Designing a minibinder against a phasin domain-containing protein

The target is a phasin domain-containing protein from unclassified Gammaproteobacteria, or possibly one domain of it. Its site is a largely hydrophobic stretch of helices with a short connecting loop.

Target sequence: MADDILKNFEKLNQSTIQATKELVELNGKLMGKVLESQVELANLYIEGGEKQLAATKGASDPQEFVARQSTVMQEYANKLAQVTEKNIKLAQEAGEELKTWLAKNAKPFK

Starting binder, 65 residues: SKEKEMILVLLFIYWMQLARKLFQIKAVAKIMGEEDSEEVKEAIKEIEEEMKEAADESLKVYKQL

The binder's first helix runs along the site from target Leu53 to Ile88, while its second helix meets the region around target Pro62 and Phe65. All structures and outcomes here are predicted by computer models, and none has been checked by experiment. Each trial mutates the running best, initially the starting binder, and is compared with it.

What happens on changing binder phenylalanine 12 to glutamate, glutamine 17 to histidine and arginine 20 to methionine? Predicted affinity is far lower, and the binder cannot be placed reliably. Originally, Phe12 lies against target Gly48, Gln52, Val72 and Met73, Gln17 against target Tyr45, and Arg20 against target Leu41. Burying a charge at position 12 is probably costly, but these first-helix mutations are not separated.

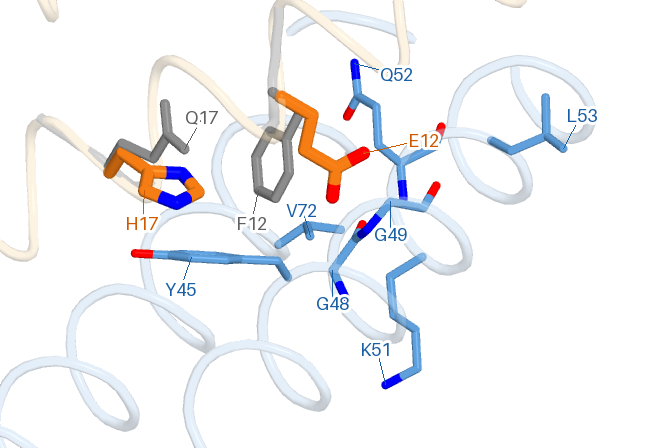
Phenylalanine 12 to glutamate and glutamine 17 to histidine, overlaid on the earlier pose near target Tyr45 and Gln52, with old side chains gray, new ones orange and target residues blue. These views use one predicted model apiece and draw its polar contacts as dashes; a bond that most other predictions lack is treated as absent in the text.

How does the second helix take alanine 55 to isoleucine, serine 58 to alanine and tyrosine 62 to alanine? The result is much lower predicted affinity, with no dependable pose. Ala55 had grazed target Gln69 and Met73, and Ser58 had touched target Phe65. Tyr62 had nestled among target Thr56, Asp61, Pro62 and Phe65, hydrogen bonding to the Ala59 backbone, so it seems to have the most to lose.

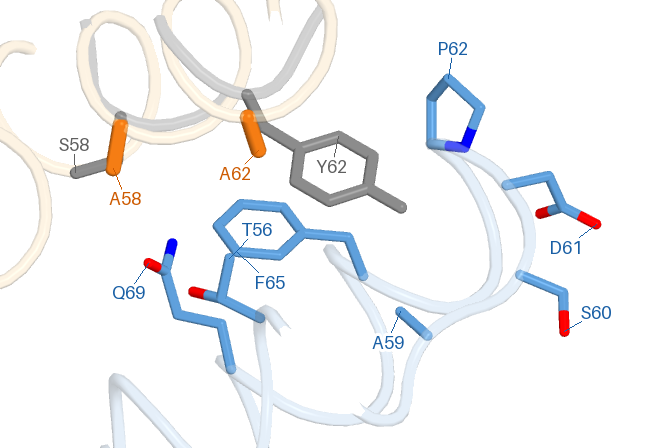
Tyrosine 62 to alanine and serine 58 to alanine, overlaid on the earlier pose near target Pro62 and Phe65.

What about tyrosine 62 to valine alone? Predicted affinity is again far lower, and the placement is uncertain. Valine is hydrophobic but lacks the ring and hydroxyl that reach the target's loop, suggesting that a small greasy group is insufficient here.

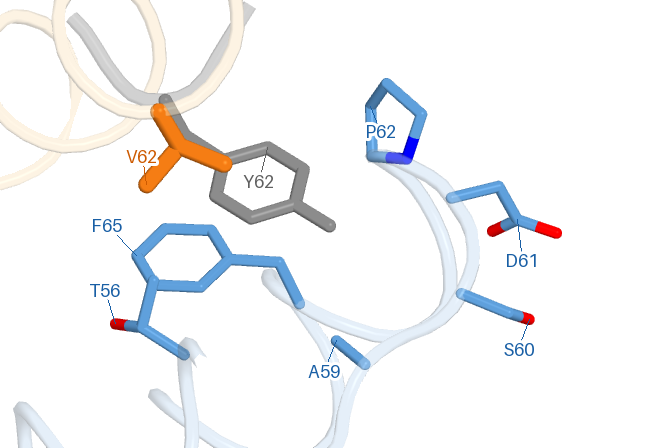
Tyrosine 62 to valine, beside target Thr56, Ala59 and Phe65.

What comes of glutamate 5 to lysine, leucine 59 to phenylalanine and tyrosine 62 to isoleucine? Together they leave predicted affinity much lower and the pose unresolved. Glu5 had rested on target Leu53, and Leu59 on target Pro62 and Val66. Losing the binder's tyrosine could suffice, though the reversed charge and added bulk may contribute.

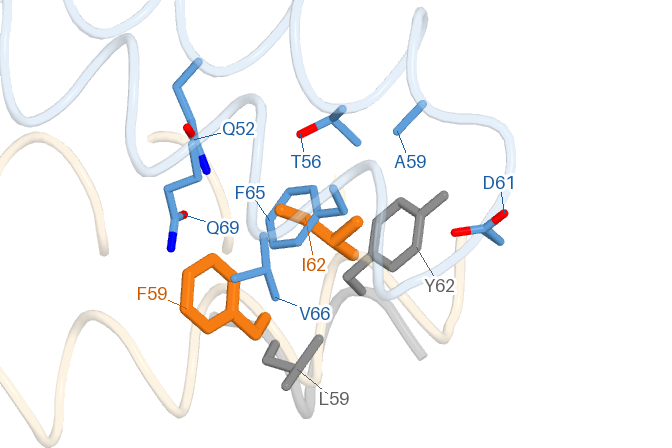
Tyrosine 62 to isoleucine and leucine 59 to phenylalanine, overlaid on the earlier pose near target Phe65 and Val66.

And tyrosine 62 to alanine by itself? Predicted affinity is far lower. Ala62 retains only target Phe65, and the binder shifts: its Glu5 forms a salt bridge with target Lys57, and its Leu10 and Leu11 meet target Leu6 and Ile5. Binder Ala27 and Ser58 leave target Ile88 and Phe65. The tyrosine appears to anchor the original arrangement.

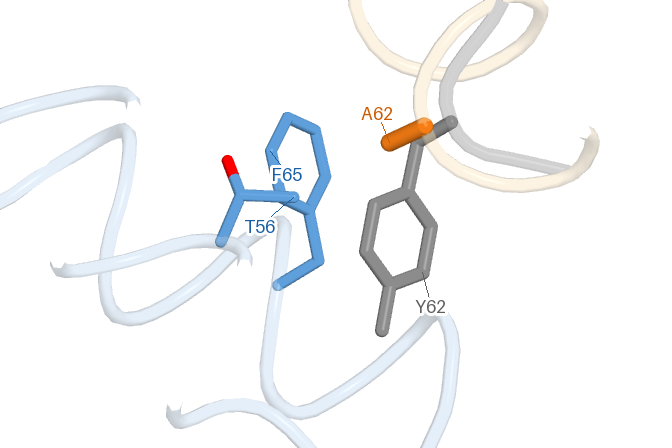
Tyrosine 62 to alanine near target Thr56 and Phe65, with the old binder overlaid on the new pose.

What does methionine 16 to lysine do? It gives much lower predicted affinity and no trustworthy pose. Midway along the first helix, Met16 fits among target Tyr45, Gly48, Tyr76 and Leu80. Lysine is similarly flexible, but its charged tip probably pays heavily for leaving water.

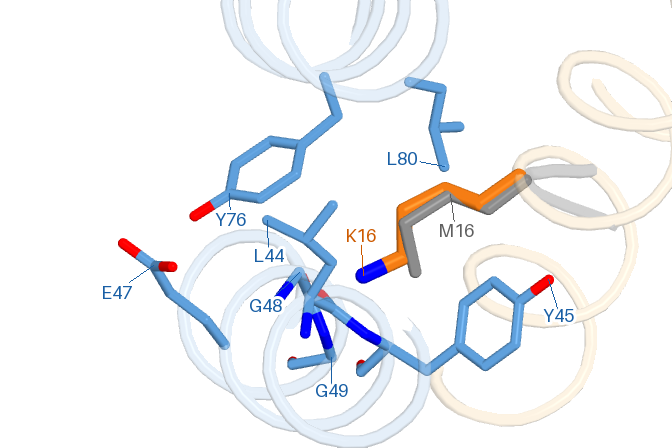
Methionine 16 to lysine, overlaid on the earlier pose near target Tyr45, Tyr76 and Leu80.

How does valine 9 to leucine fare? Predicted affinity is lower. Val9 touches target Gly49 and Leu53, whereas Leu9 keeps only Gly49, and the pose moves. Binder Trp15, Met16 and Gln24 gain target Ala77, Leu44 and Thr84, respectively, but Glu5 loses target Leu53 and Met16 loses target Gly48. The longer side chain may crowd closely fitted helices.

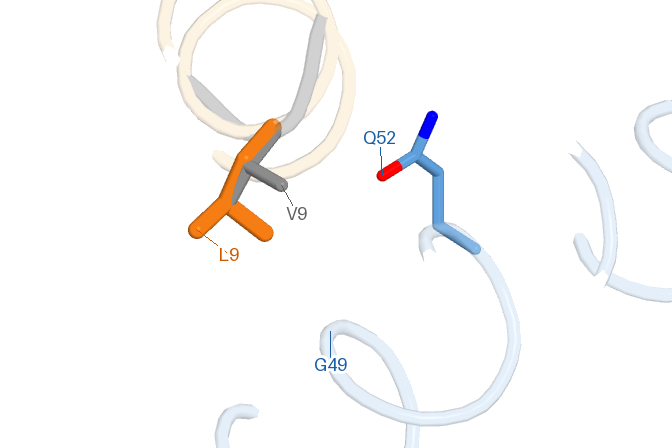
Valine 9 to leucine near target Gly49 and Gln52, with the old binder overlaid on the new pose.

What follows from leucine 8 to isoleucine? Predicted affinity is higher, and this becomes the running best. The first-helix side chain trades target Thr56 for Gln52 and Phe65. Binder Glu5 gains target Lys57, while Ser58 exchanges its contact with target Phe65 for a hydrogen bond to Gln69. Branching nearer the backbone may seat both helices more comfortably.

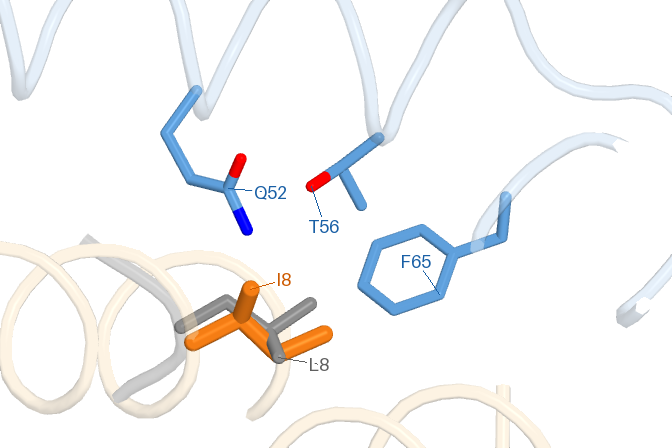
Leucine 8 to isoleucine, beside target Gln52, Thr56 and Phe65.

What about aspartate 36 to glutamate? Predicted affinity is essentially unchanged, and the mutation is not kept. Both side chains are negative, and neither makes lasting contact with the target from this binder loop.

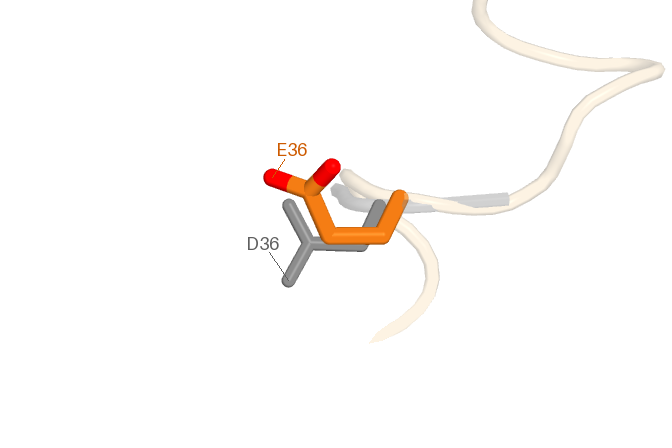
Aspartate 36 to glutamate, with no target residue near enough to draw.

How does phenylalanine 23 to aspartate turn out? Predicted affinity stays about level, so Phe23 remains. Its ring extends from the first helix over target Ala77, Leu80, Ala81 and Thr84, while aspartate reaches only Ala81 and Thr84. The contacts do not explain why so drastic a swap is tolerated.

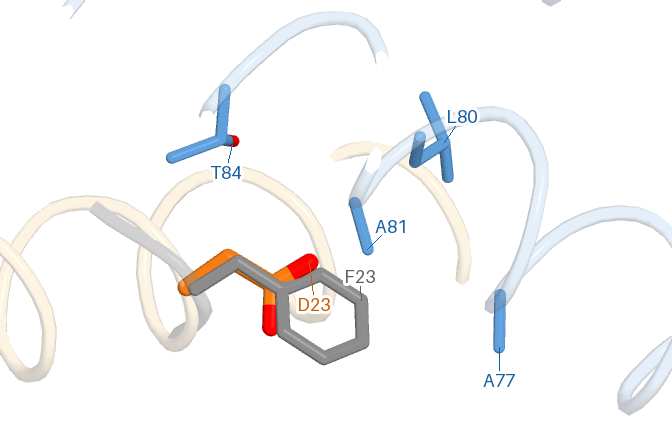
Phenylalanine 23 to aspartate, beside target Ala77, Leu80, Ala81 and Thr84.

What is the effect of methionine 16 to phenylalanine? Predicted affinity is far lower. The ring retains target Leu44, Tyr45, Tyr76 and Leu80 but loses Gly48. New contacts, from binder Phe12 to target Gly49 and from Ile13 and Gln17 to target Tyr45, do not compensate. Taken with lysine, this suggests that the pocket prefers a side chain both nonpolar and flexible.

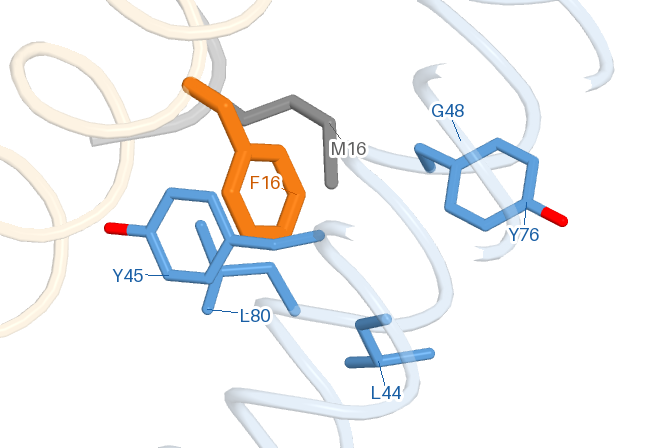
Methionine 16 to phenylalanine, among target Tyr45, Gly48, Tyr76 and Leu80.

What happens with phenylalanine 12 to leucine, alanine 19 to phenylalanine and serine 58 to aspartate? Much lower predicted affinity results, without a reliable pose. The binder loses its ring at 12, gains bulk where Ala19 skimmed target Leu80, and puts a charge where Ser58 bonded to target Gln69. Any of these could be responsible.

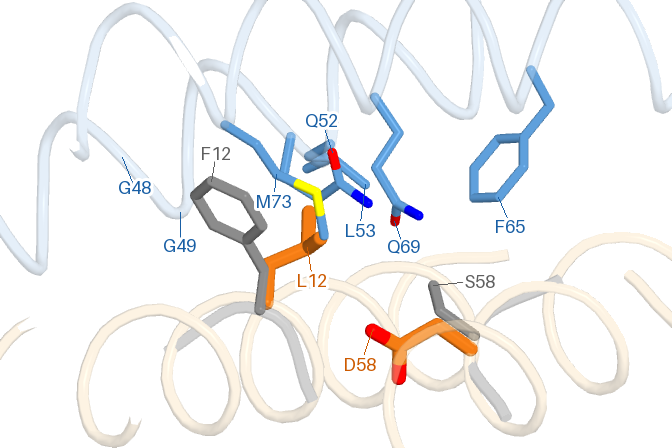
Phenylalanine 12 to leucine and serine 58 to aspartate, overlaid on the earlier pose near target Gln52, Gln69 and Met73.

What about lysine 4 to leucine, glutamate 5 to tyrosine and isoleucine 31 to leucine? Predicted affinity is higher, and all three join the running best. Tyr5 keeps glutamate's contacts with target Leu53 and Lys57 and adds Thr56. Position 4 has no persistent partner before or after. At the first helix's other end, Ile31 brushed target Ile88 and Gln92, while Leu31 here brushes only Gln92. The broad tyrosine ring is a plausible contributor, but its effect is not isolated.

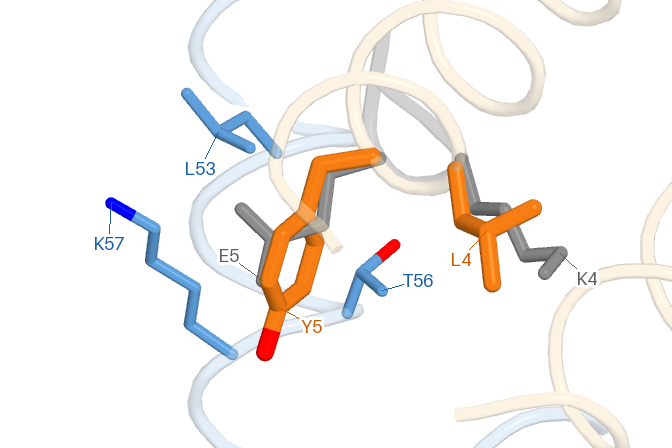
Glutamate 5 to tyrosine and lysine 4 to leucine, with target Leu53, Thr56 and Lys57.

How does glutamine 17 to lysine fare? It brings higher predicted affinity and is carried forward. Both side chains lie against target Tyr45, so the contacts alone offer no explanation. Lysine's long carbon chain and positive tip may suit the aromatic ring better.

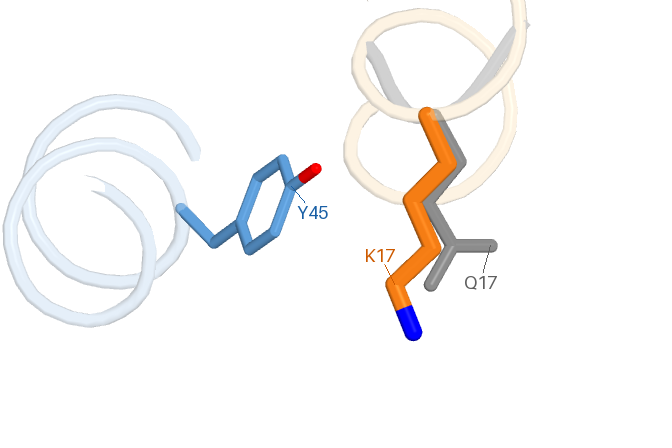
Glutamine 17 to lysine, beside target Tyr45.

What does serine 58 to glutamate do? Predicted affinity hardly moves, and Ser58 stays. Glu58 hydrogen bonds to target Gln52 instead of Gln69 and touches Phe65, while binder Ala55 gains target Met73 and a backbone hydrogen bond to Gln69. Binder Ile8, however, loses target Gln52 and Phe65, so gains and losses may cancel.

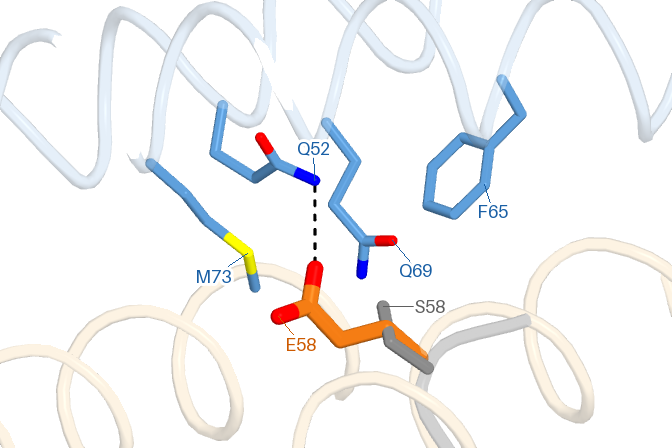
Serine 58 to glutamate, near target Gln52, Phe65 and Gln69.

What comes of isoleucine 8 to valine, phenylalanine 12 to glutamine and arginine 20 to lysine? Predicted affinity is far lower, and no convincing pose emerges. Valine offers less surface to target Gln52 and Phe65, glutamine brings a polar group toward target Val72 and Met73, and lysine replaces the partner of target Leu41. Lost hydrophobic packing is a likely cause, though the individual shares are unknown.

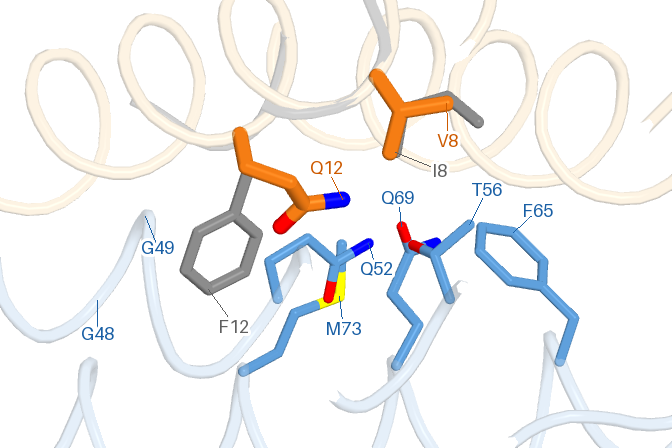
Phenylalanine 12 to glutamine and isoleucine 8 to valine, overlaid on the earlier pose near target Gln52, Phe65 and Met73.

And phenylalanine 12 to methionine alone? This too gives much lower predicted affinity. Met12 still meets target Gln52, Val72 and Met73 but misses Gly48. Binder Met16 loses target Leu80 while gaining a backbone hydrogen bond to Tyr76. Glycine leaves a hollow on a helix surface, which a flat ring probably covers better from this position.

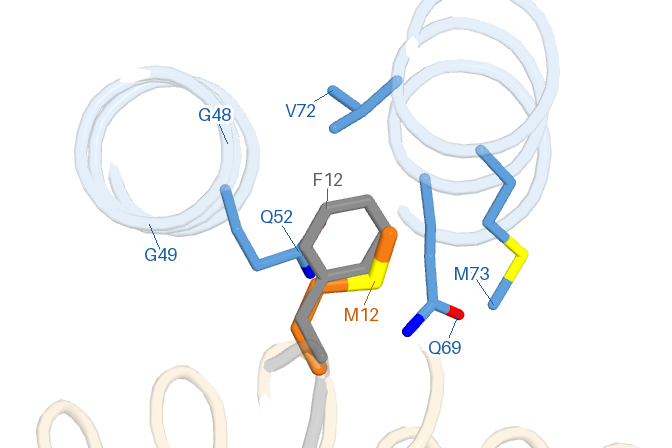
Phenylalanine 12 to methionine, near target Gly48, Gln52, Val72 and Met73.

How does phenylalanine 23 to methionine turn out? Predicted affinity is lower. Methionine keeps target Ala77, Leu80, Ala81 and Thr84, although binder Ile8 loses target Gln52. Since aspartate is tolerated in an earlier running best, a simple need for a ring does not fit, and the cause remains unclear.

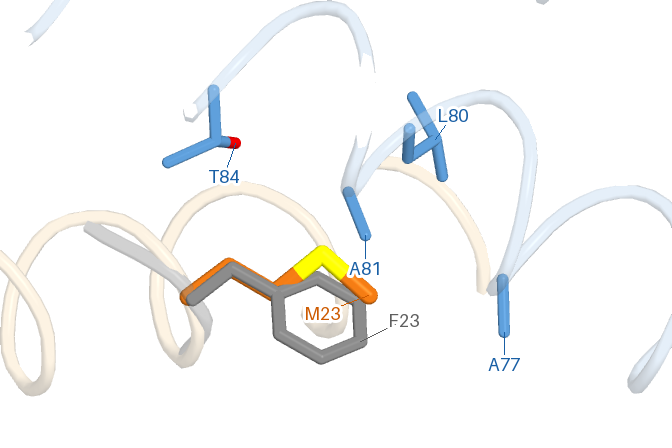
Phenylalanine 23 to methionine, beside target Ala77, Leu80, Ala81 and Thr84.

What follows from lysine 17 to arginine, arginine 20 to leucine and leucine 31 to glutamate? The combination has lower predicted affinity. Arg17 retains target Tyr45, and Leu20 keeps target Leu41 while adding Leu80. Leu31, which by now rests on target Ile88, gives way to a glutamate that hydrogen bonds to target Gln92. Altered charges or the lost Ile88 contact might outweigh the additions.

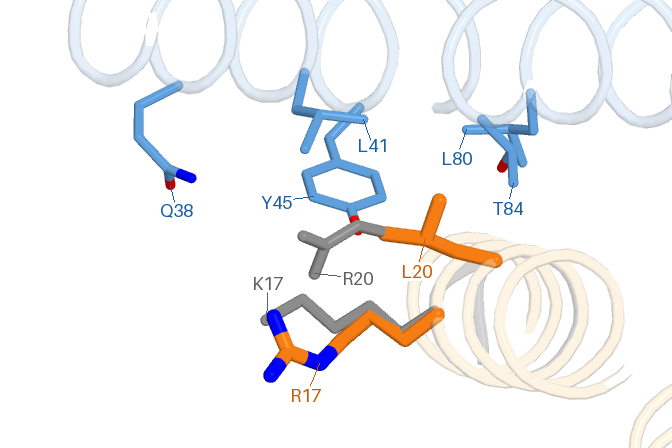
Arginine 20 to leucine and lysine 17 to arginine, near target Leu41, Tyr45 and Leu80.

The best design overall carries lysine 4 to leucine, glutamate 5 to tyrosine, leucine 8 to isoleucine, glutamine 17 to lysine and isoleucine 31 to leucine. Its predicted affinity is far higher than the starting binder's, and its interface is modelled with confidence.

Final sequence: SKELYMIIVLLFIYWMKLARKLFQIKAVAKLMGEEDSEEVKEAIKEIEEEMKEAADESLKVYKQL

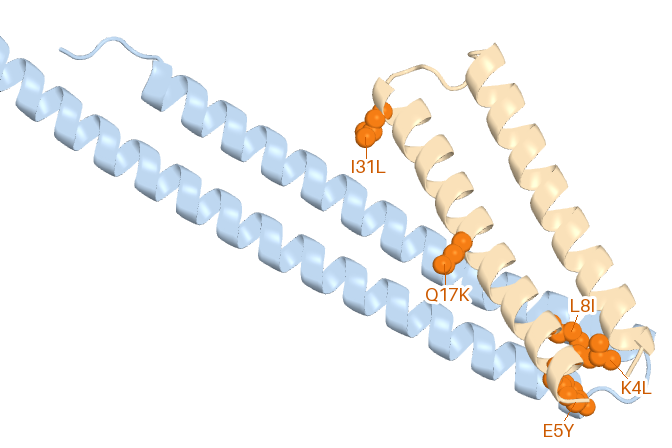
The final complex, with the target pale blue, the binder pale orange and side chains that differ from the start as orange spheres.

For this target, the predictions favor a binder with an aromatic Phe12 over target Gly48, a flexible, nonpolar Met16 between target Tyr45 and Tyr76, and a Tyr62 that both packs against the target's loop and hydrogen bonds to its backbone. Around these they favor a compact Val9, a branched Ile8 and Lys17 against target Tyr45, with Leu4, Tyr5 and Leu31 supported as a group. Binder positions 36 and 58 tolerate glutamate, while position 23 follows no simple rule. They disfavor removing the ring at 12 or 62, lengthening Val9 to leucine, and putting a positive charge or a rigid ring at 16, even where new contacts appear elsewhere.